The target is the bacterial UPF0434 protein GX714_00195.

Target sequence: MLNEELLAILACPACKSKVELVADRWLVCQNAECRRKYPIRDEIPIMLVEEGTKYIDVSPEDIAGMEP

Starting nanobody (VHH), numbered sequentially along the chain: QLQLVESGGGLVQAGGSLRLSCTASGSTDSSGWFRQGPGKEREFVASIITGDGVMYYVDSVKGRFTISRDNAKNTLYLQMNSLKSEDTAVYYCAAINFYGERFYAHWGKGTRVTVSS

The two are predicted to dock like this:
């Protein structure tokens, strides 16, 4: 389960860069060359490269309003 | 299961230094240090992100503590300099590994650091 203190050490499964929580429902990779976003469903982050790849071209502003 | 063992804690005078180690039984995807002082909630201290090697620190330790990793030894370090009494705490290492669509967090048992005036 996702814990707020663990966010401080959480890394993108693709590029291993830091992720940021957005709208309490998305983990957004902070590497501009990666741009993957990972949905949180039922408090469970889906930290799969294939899942994150689906959202590469969605802006961080647009991802905040999307249903994970 | 991944095992994390901290060492290097002890009693030290204010202004002194200690180096903490956290040895993992295997490789980790990300890792960091936390601490819990007397009567306080556990707080983040420092992390090192594997992909770009970027290091993060809580403001109260910035400039005094340095996190590093020796990947050949699966060992995470925390060099603590200019120690203050408010650094007194049990220090924990934590690590994350990814397995399939989920990740697992692993915690060590902690090593006690006491800073005396």
């Amino acid at each position: 389960m996702l814990n707020e203190e663990l966010l401080a050490i959480l890394a993108c499964p693709a590029c291993k860069s830091k992720v940021e929580l957005v709208a309490d429902r998305w983990l957004v990779c902070q590497n501009a060359e990666c741009r993957r976003k990972y949905p949180i469903r039922d408090e469970i982050p889906i930290m799969l490269v294939e899942e994150g790849t689906k959202y590469i071209d969605v802006s961080p502003e647009d991802i905040a309003g999307m249903e994970p | 299961q991944l095992q994390l063992v901290e060492s290097g804690g002890g009693l030290v005078q204010a202004g002194g230094s200690l180096r903490l180690s956290c040895t993992a039984s295997g490789s980790t995807d990300s890792s960091g240090w936390f601490r819990q002082g007397p009567g306080k909630e556990r707080e983040f201290v420092a992390s090192i992100i594997t992909g770009d090697g970027v290091m993060y620190y809580v403001d109260s330790v910035k400039g005094r503590f340095t996190i590093s990793r020796d990947n050949a030894k699966n060992t995470l370090y925390l060099q603590m300099n200019s120690l203050k009494s408010e650094d007194t705490a049990v220090y924990y290492c934590a690590a994350i590994n990814f397995y399939g669509e989920r990740f697992y967090a692993h915690w060590g048992k902690g090593t006690r650091v006491t800073v005396s005036s």

All structures and binding effects described here are computed, and none has been measured in the laboratory.

## Variant 1: S30I/E101G

For the binder in complex with the target, S30I/E101G is predicted to be affinity-neutral, so the starting design remains the reference. Binder S30 hydrogen-bonds to the backbone of target I9, whereas isoleucine lies against target I9, L10 and A11. Glycine at binder position 101 gives up contact with target L48 but keeps the main-chain hydrogen bond to M47. Losses elsewhere, including the salt bridge from binder D29 to target K16, may offset the added nonpolar contact.

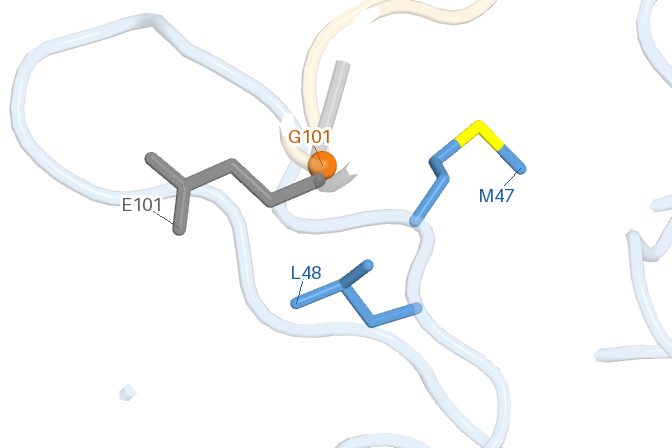
Binder change E101G beside target M47 and L48, with the old side chain in gray, the new residue in orange and target residues in blue. Only one of the repeated predictions is pictured each time, with dashes for its possible hydrogen bonds; the discussion ignores those that don't recur across predictions.

## Variant 2: S47Y/D52Q/F103V

For S47Y/D52Q/F103V, the computed binding verdict is unfavorable. In the reference, binder S47 hydrogen-bonds to the backbone of target A8, D52 only grazes target S17, and F103 covers target L10, P45 and M47. Tyrosine may crowd its site while valine leaves a hydrophobic patch underfilled, but the variant cannot be placed reliably on the target, so this remains conjecture.

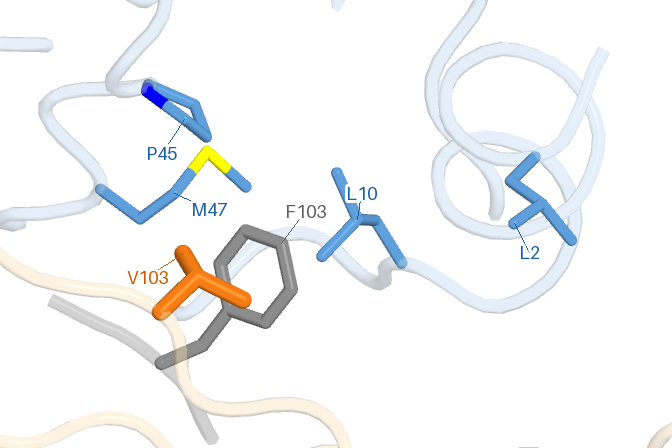
Binder change F103V with target L2, L10, P45 and M47.

## Variant 3: I49Q/E101G

In the predictions, I49Q/E101G appears to boost binding greatly, and it becomes the reference. Binder I49 contacts target S17, while the replacing glutamine rests against target K18. G101 again preserves the backbone bond to target M47. Binder D29, F44 and F98 gain packing against target K16, I9 and C12, respectively, although binder S47 loses its contacts.

An amide plausibly suits the target's polar K16 to K18 stretch better than a branched hydrocarbon. The neutral result of the earlier E101G combination also points toward position 49, but neither change is tested alone.

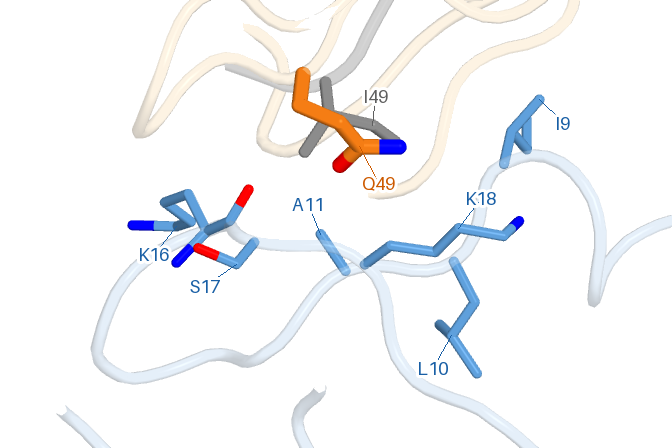
Binder change I49Q with target I9, L10, A11, K16, S17 and K18.

## Variant 4: V54S/R102I/F103P

V54S/R102I/F103P is modelled as affinity-enhancing, and all three changes enter the reference. Before the change, binder F103 meets target L2, L10 and P45, whereas proline sits among L6, L10, P45 and M47. Binder I102 retains the arginine's contact with target I44, now with a wholly nonpolar side chain. Position 54 has no persistent target contact in either form.

Proline's compact ring may fit this hydrophobic patch while stiffening the binder loop, and isoleucine is a natural partner for target I44. Their contributions cannot be separated.

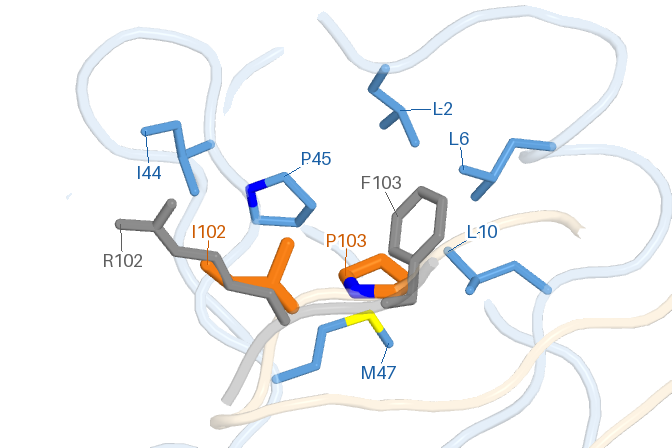
Binder changes F103P and R102I with target L2, L6, L10, I44, P45 and M47.

## Variant 5: Q49L/Y56K/P103S

The predicted verdict on Q49L/Y56K/P103S is strongly unfavorable. Binder L49 still reaches target K18 and adds A11, but K56 loses the tyrosine's contact with that lysine. Serine at binder position 103 only brushes target L2 and M47, and the backbone bond between binder G51 and target K16 disappears. Likely liabilities are a small polar residue over the hydrophobic patch and a new positive charge near target K18.

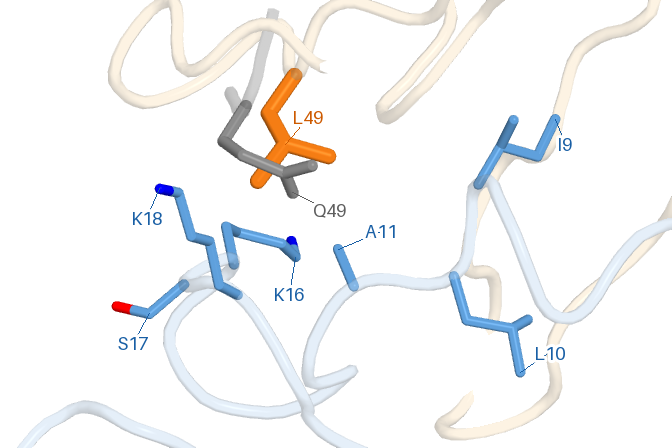
Binder change Q49L with target I9, L10, A11, K16, S17 and K18.

## Variant 6: S31M/I96V/G100R

By computation, S31M/I96V/G100R appears to be neutral, and the reference stands. Shortening binder I96 to valine keeps target I9 and L6 in reach but drops L10. Binder M31 finds no stable partner, and R100, like the glycine before it, only skims target L48. The bond from binder G51 to target K16 is also lost, evidently at little net cost in this combination.

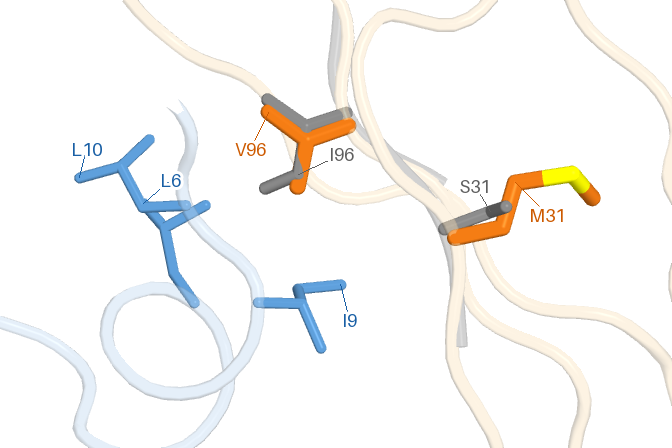
Binder changes I96V and S31M with target L6, I9 and L10.

## Variant 7: S30R/P103A

S30R/P103A is predicted to be sharply affinity-reducing. It removes both the binder serine that bonds to the backbone of target I9 and the proline ring that lies against target L6, L10, P45 and M47. A bulky charge beside nonpolar residues and an undersized alanine could each be harmful, but no dependable bound arrangement emerges to show how.

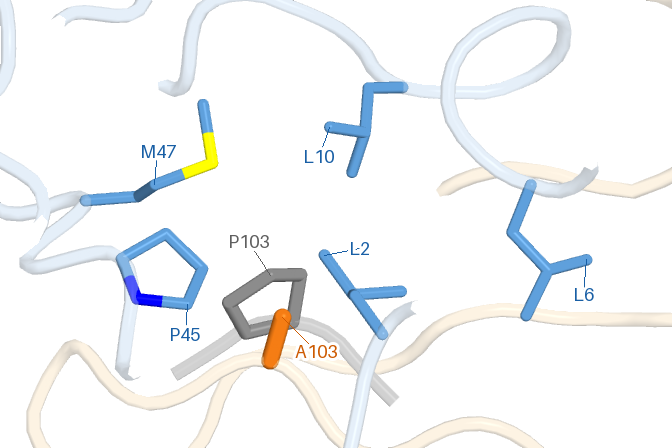
Binder change P103A with target L2, L6, L10, P45 and M47.

## Variant 8: Q49N/F98I/G100R

For Q49N/F98I/G100R, the modelled binding verdict is neutral, and the changes are not retained. The shorter amide of binder N49 leaves target K18 for K16, where it hydrogen-bonds to the backbone. Binder F98 spans target L10, P13 and M47, but isoleucine reaches only M47, and R100 stays at the margin of target L48. The new hydrogen bond may help compensate for the reduced packing and for the lost links from binder D29 and G51 to target K16.

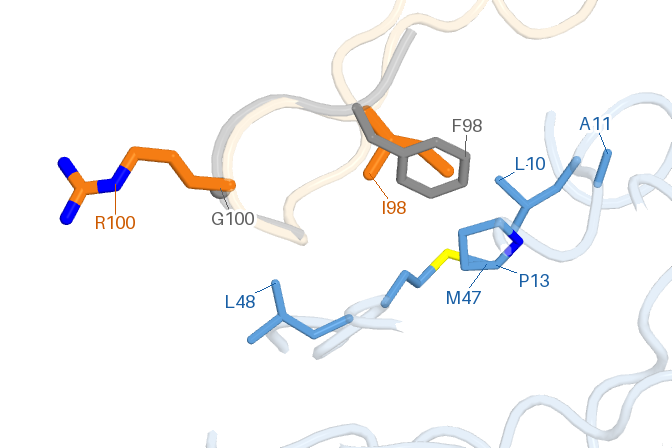
Binder changes F98I and G100R with target L10, A11, P13, M47 and L48.

## Variant 9: D52G/I96V

D52G/I96V appears neutral for predicted binding, leaving the reference unchanged. Binder D52 has only a glancing contact with target S17, so glycine removes little. Binder V96 again keeps target L6 and I9 while losing L10. Together with variant 6, this suggests that a somewhat smaller aliphatic residue suffices at position 96.

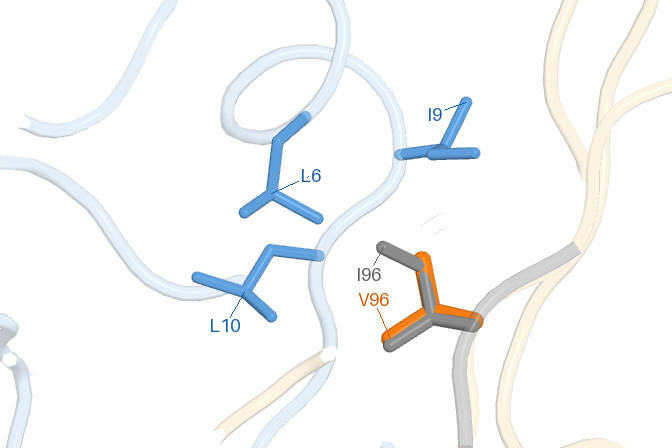
Binder change I96V with target L6, I9 and L10.

## Variant 10: S30M/S47V

In the modelled complex, S30M/S47V is affinity-reducing. Binder M30 trades the hydrogen bond to target I9 for packing against L10 and A11, while V47 touches target I9 as serine does. Binder Q49, G51 and F98 lose their respective contacts with target K18, K16 and P13. Because isoleucine at position 30 is tolerated in variant 1, the cost may lie more in these wider losses than in the missing hydroxyl.

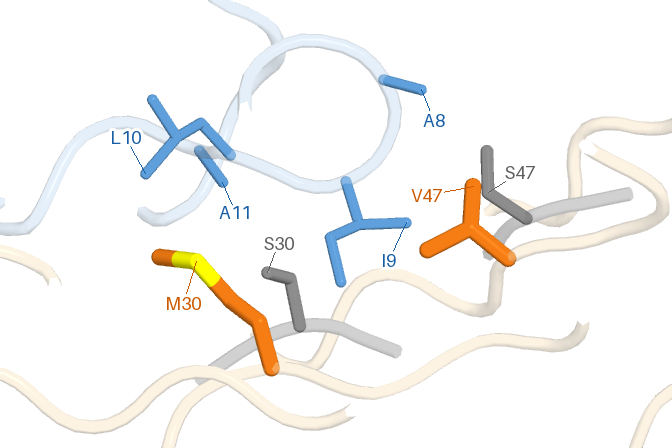
Binder changes S30M and S47V with target A8, I9, L10 and A11.

## Variant 11: G100R/A105L

The computed binding verdict on G100R/A105L is favorable, and the pair joins the reference. Binder A105 scarcely reaches target L6, whereas leucine lies against both E5 and L6 without displacing other contacts. Binder R100 remains marginal at target L48, as in the neutral variants 6 and 8. Better coverage of the target helix by leucine is therefore the likelier explanation, although A105L is not tested by itself.

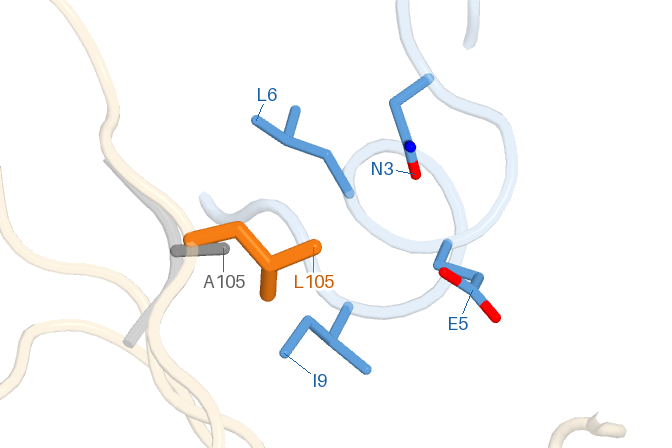
Binder change A105L with target N3, E5, L6 and I9.

## Variant 12: A95F/F98M

In the calculations, A95F/F98M appears to compromise binding. Binder A95 lies at the fringe of target I9, and the larger phenylalanine gains no lasting contact. Binder M98 keeps target M47 but releases L10 and P13, while binder Q49 and G51 lose their links to target K18 and K16. The reduced coverage at position 98 resembles variant 8, but here no new hydrogen bond forms, which may account for the difference.

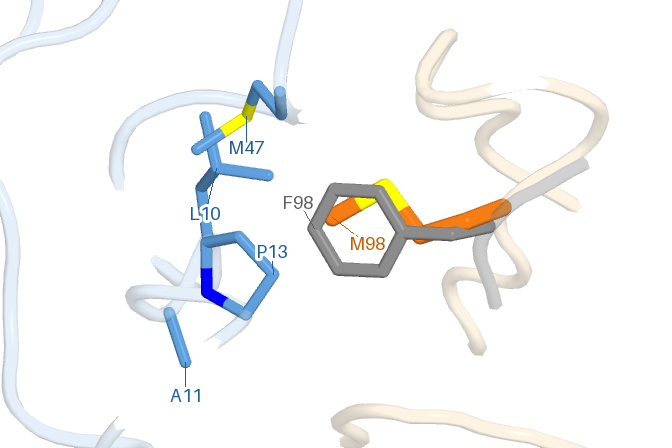
Binder change F98M with target L10, A11, P13 and M47.

## Variant 13: S47G/P103Y

S47G/P103Y is expected to be strongly affinity-reducing. Glycine removes the binder side chain that meets target I9, and tyrosine puts a large, hydroxyl-bearing ring in place of the proline on the hydrophobic patch. The variant's position on the target is too uncertain for new contacts to explain the result.

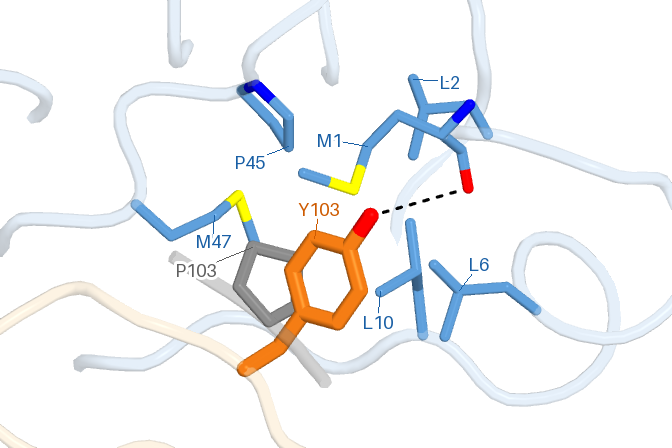
Binder change P103Y with target M1, L2, L6, L10, P45 and M47.

## Variant 14: S31K/P103I

For S31K/P103I, the predicted verdict is highly unfavorable. Binder I103 touches the same target residues as proline, and K31, like serine, only grazes target I9. However, binder S47, I102 and L105 lose contact with target I9, I44 and E5, respectively. These losses only partly explain so large a decline. Proline may shape the loop in a way that hydrophobicity alone cannot, though the added lysine could also contribute.

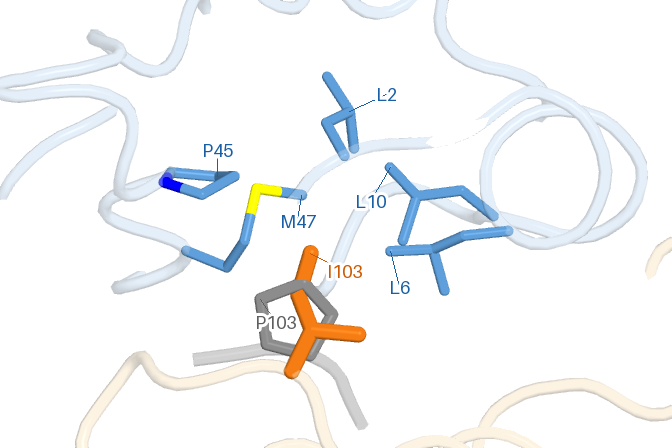
Binder change P103I with target L2, L6, L10, P45 and M47.

## Variant 15: S31M/T50D

As modelled, S31M/T50D appears to be neutral and is not carried forward. Binder positions 31 and 50 lie just at the edge of target I9 and K16, respectively, both before and after the changes. Aspartate could in principle pair with the lysine, but no salt bridge forms between them.

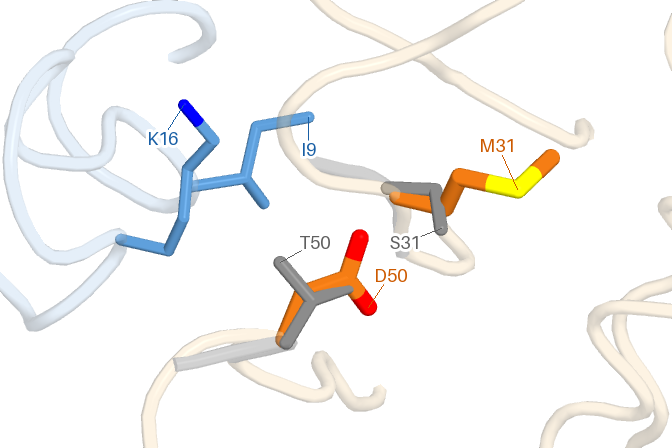
Binder changes T50D and S31M with target I9 and K16.

## Variant 16: F98L/P103Y/L105H

F98L/P103Y/L105H is computed to reduce affinity substantially. Binder L98 loses target L10, and H105 loses target E5. Binder Y103 lies against target L2 and L10, leaving the proline's other partners, L6, P45 and M47. The links from binder Q49 and G51 to target K18 and K16 also vanish. Changing these neighboring hydrophobic contacts together may shift how the whole binder sits.

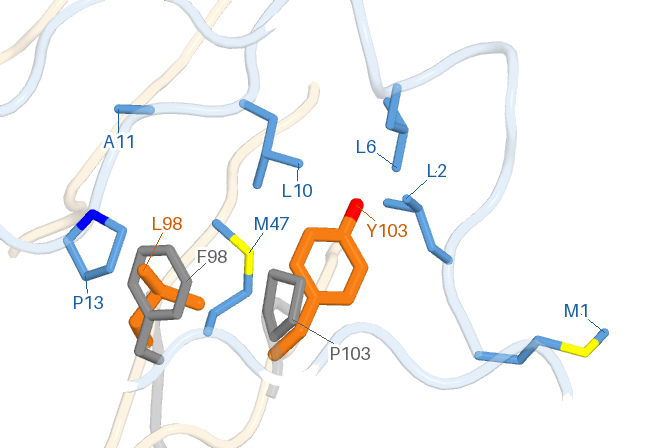
Binder changes P103Y and F98L with target M1, L2, L6, L10, A11, P13 and M47.

## Variant 17: G51A/P103G

The modelled verdict on G51A/P103G is strongly unfavorable. Binder A51 touches target K16 but lacks the glycine's backbone hydrogen bond, and G103 retains only a faint contact with target L6. The salt bridge from binder D29 and the contact between binder Q49 and target K18 are lost as well. Glycine at 103 probably both uncovers the hydrophobic patch and loosens the loop, while alanine may disturb the polar edge.

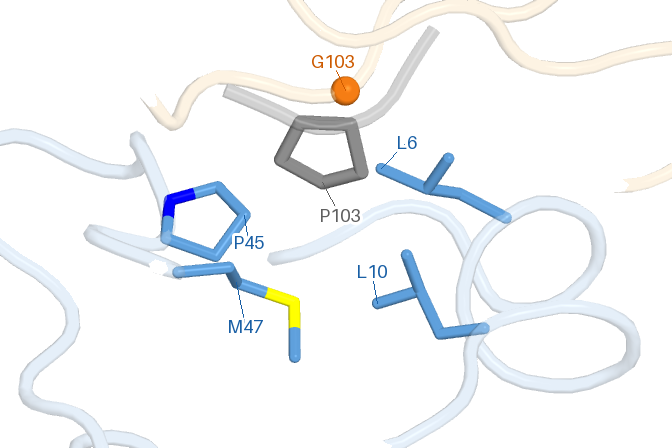
Binder change P103G with target L6, L10, P45 and M47.

## Variant 18: D29N/F98A/L105Y

In the predictions, D29N/F98A/L105Y appears to compromise binding severely. Uncharged binder N29 cannot form the salt bridge to target K16, and A98 no longer reaches target L10, P13 or M47. Binder Y105 keeps target L6 but exchanges E5 for N3, and binder Q49 and G51 lose their partners. Variant 8 loses the same salt bridge without a net penalty, so the decline probably reflects combined losses, including the emptied site at position 98.

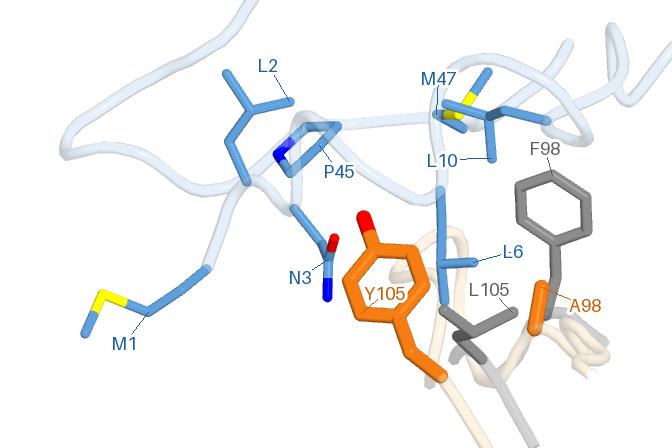
Binder changes L105Y and F98A with target M1, L2, N3, L6, L10, P45 and M47.

## Final design and target preferences

The best design is variant 11, which carries I49Q/V54S/G100R/E101G/R102I/F103P/A105L from variants 3, 4 and 11. It is predicted to bind far better than the starting nanobody, and its interface is modelled with confidence.

Final sequence: QLQLVESGGGLVQAGGSLRLSCTASGSTDSSGWFRQGPGKEREFVASIQTGDGSMYYVDSVKGRFTISRDNAKNTLYLQMNSLKSEDTAVYYCAAINFYRGIPYLHWGKGTRVTVSS

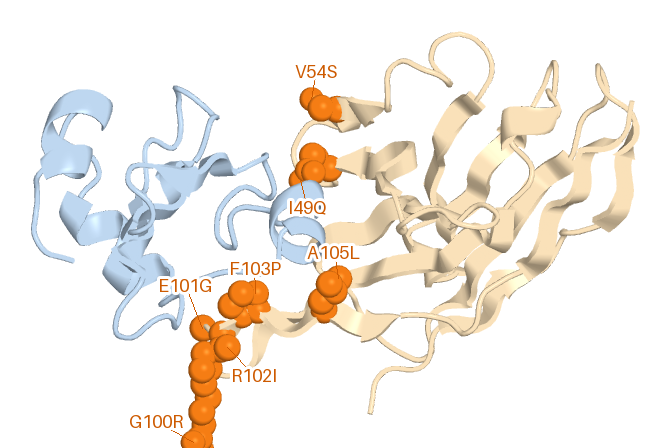
The final complex, with the target in pale blue, the binder in pale orange and side chains that differ from the start as orange spheres.

The predictions favor a binder that covers the target's hydrophobic surface (L6, I9, L10, P13, I44, P45 and M47) with closely fitting nonpolar side chains. On the binder, this means isoleucine or valine at 96, phenylalanine at 98, isoleucine at 102, proline at 103 and leucine at 105. Glycine suffices at 101, where the bond to target M47 comes from the backbone. Binder F34, F44 and S47 complete the cover over target I9.

Around this core, the favored contacts are largely polar. Binder D29 and R42 form salt bridges with target K16 and E5, while binder S30 and G51 bond to the backbone of target I9 and K16. Binder Q49 and Y56 flank target K18, and an amide appears well suited to position 49. Binder positions 31, 50, 52, 54 and 100 make little contact and accept at least some substitutions.

The predictions argue most strongly against replacing binder P103: every variant that does so fares far worse, whether the replacement is small, polar, aliphatic or aromatic, although each also carries other changes. They also caution against trimming binder F98 without a compensating contact, against arginine or methionine at 30, and against combinations that pull the binder away from target K16 and K18 together.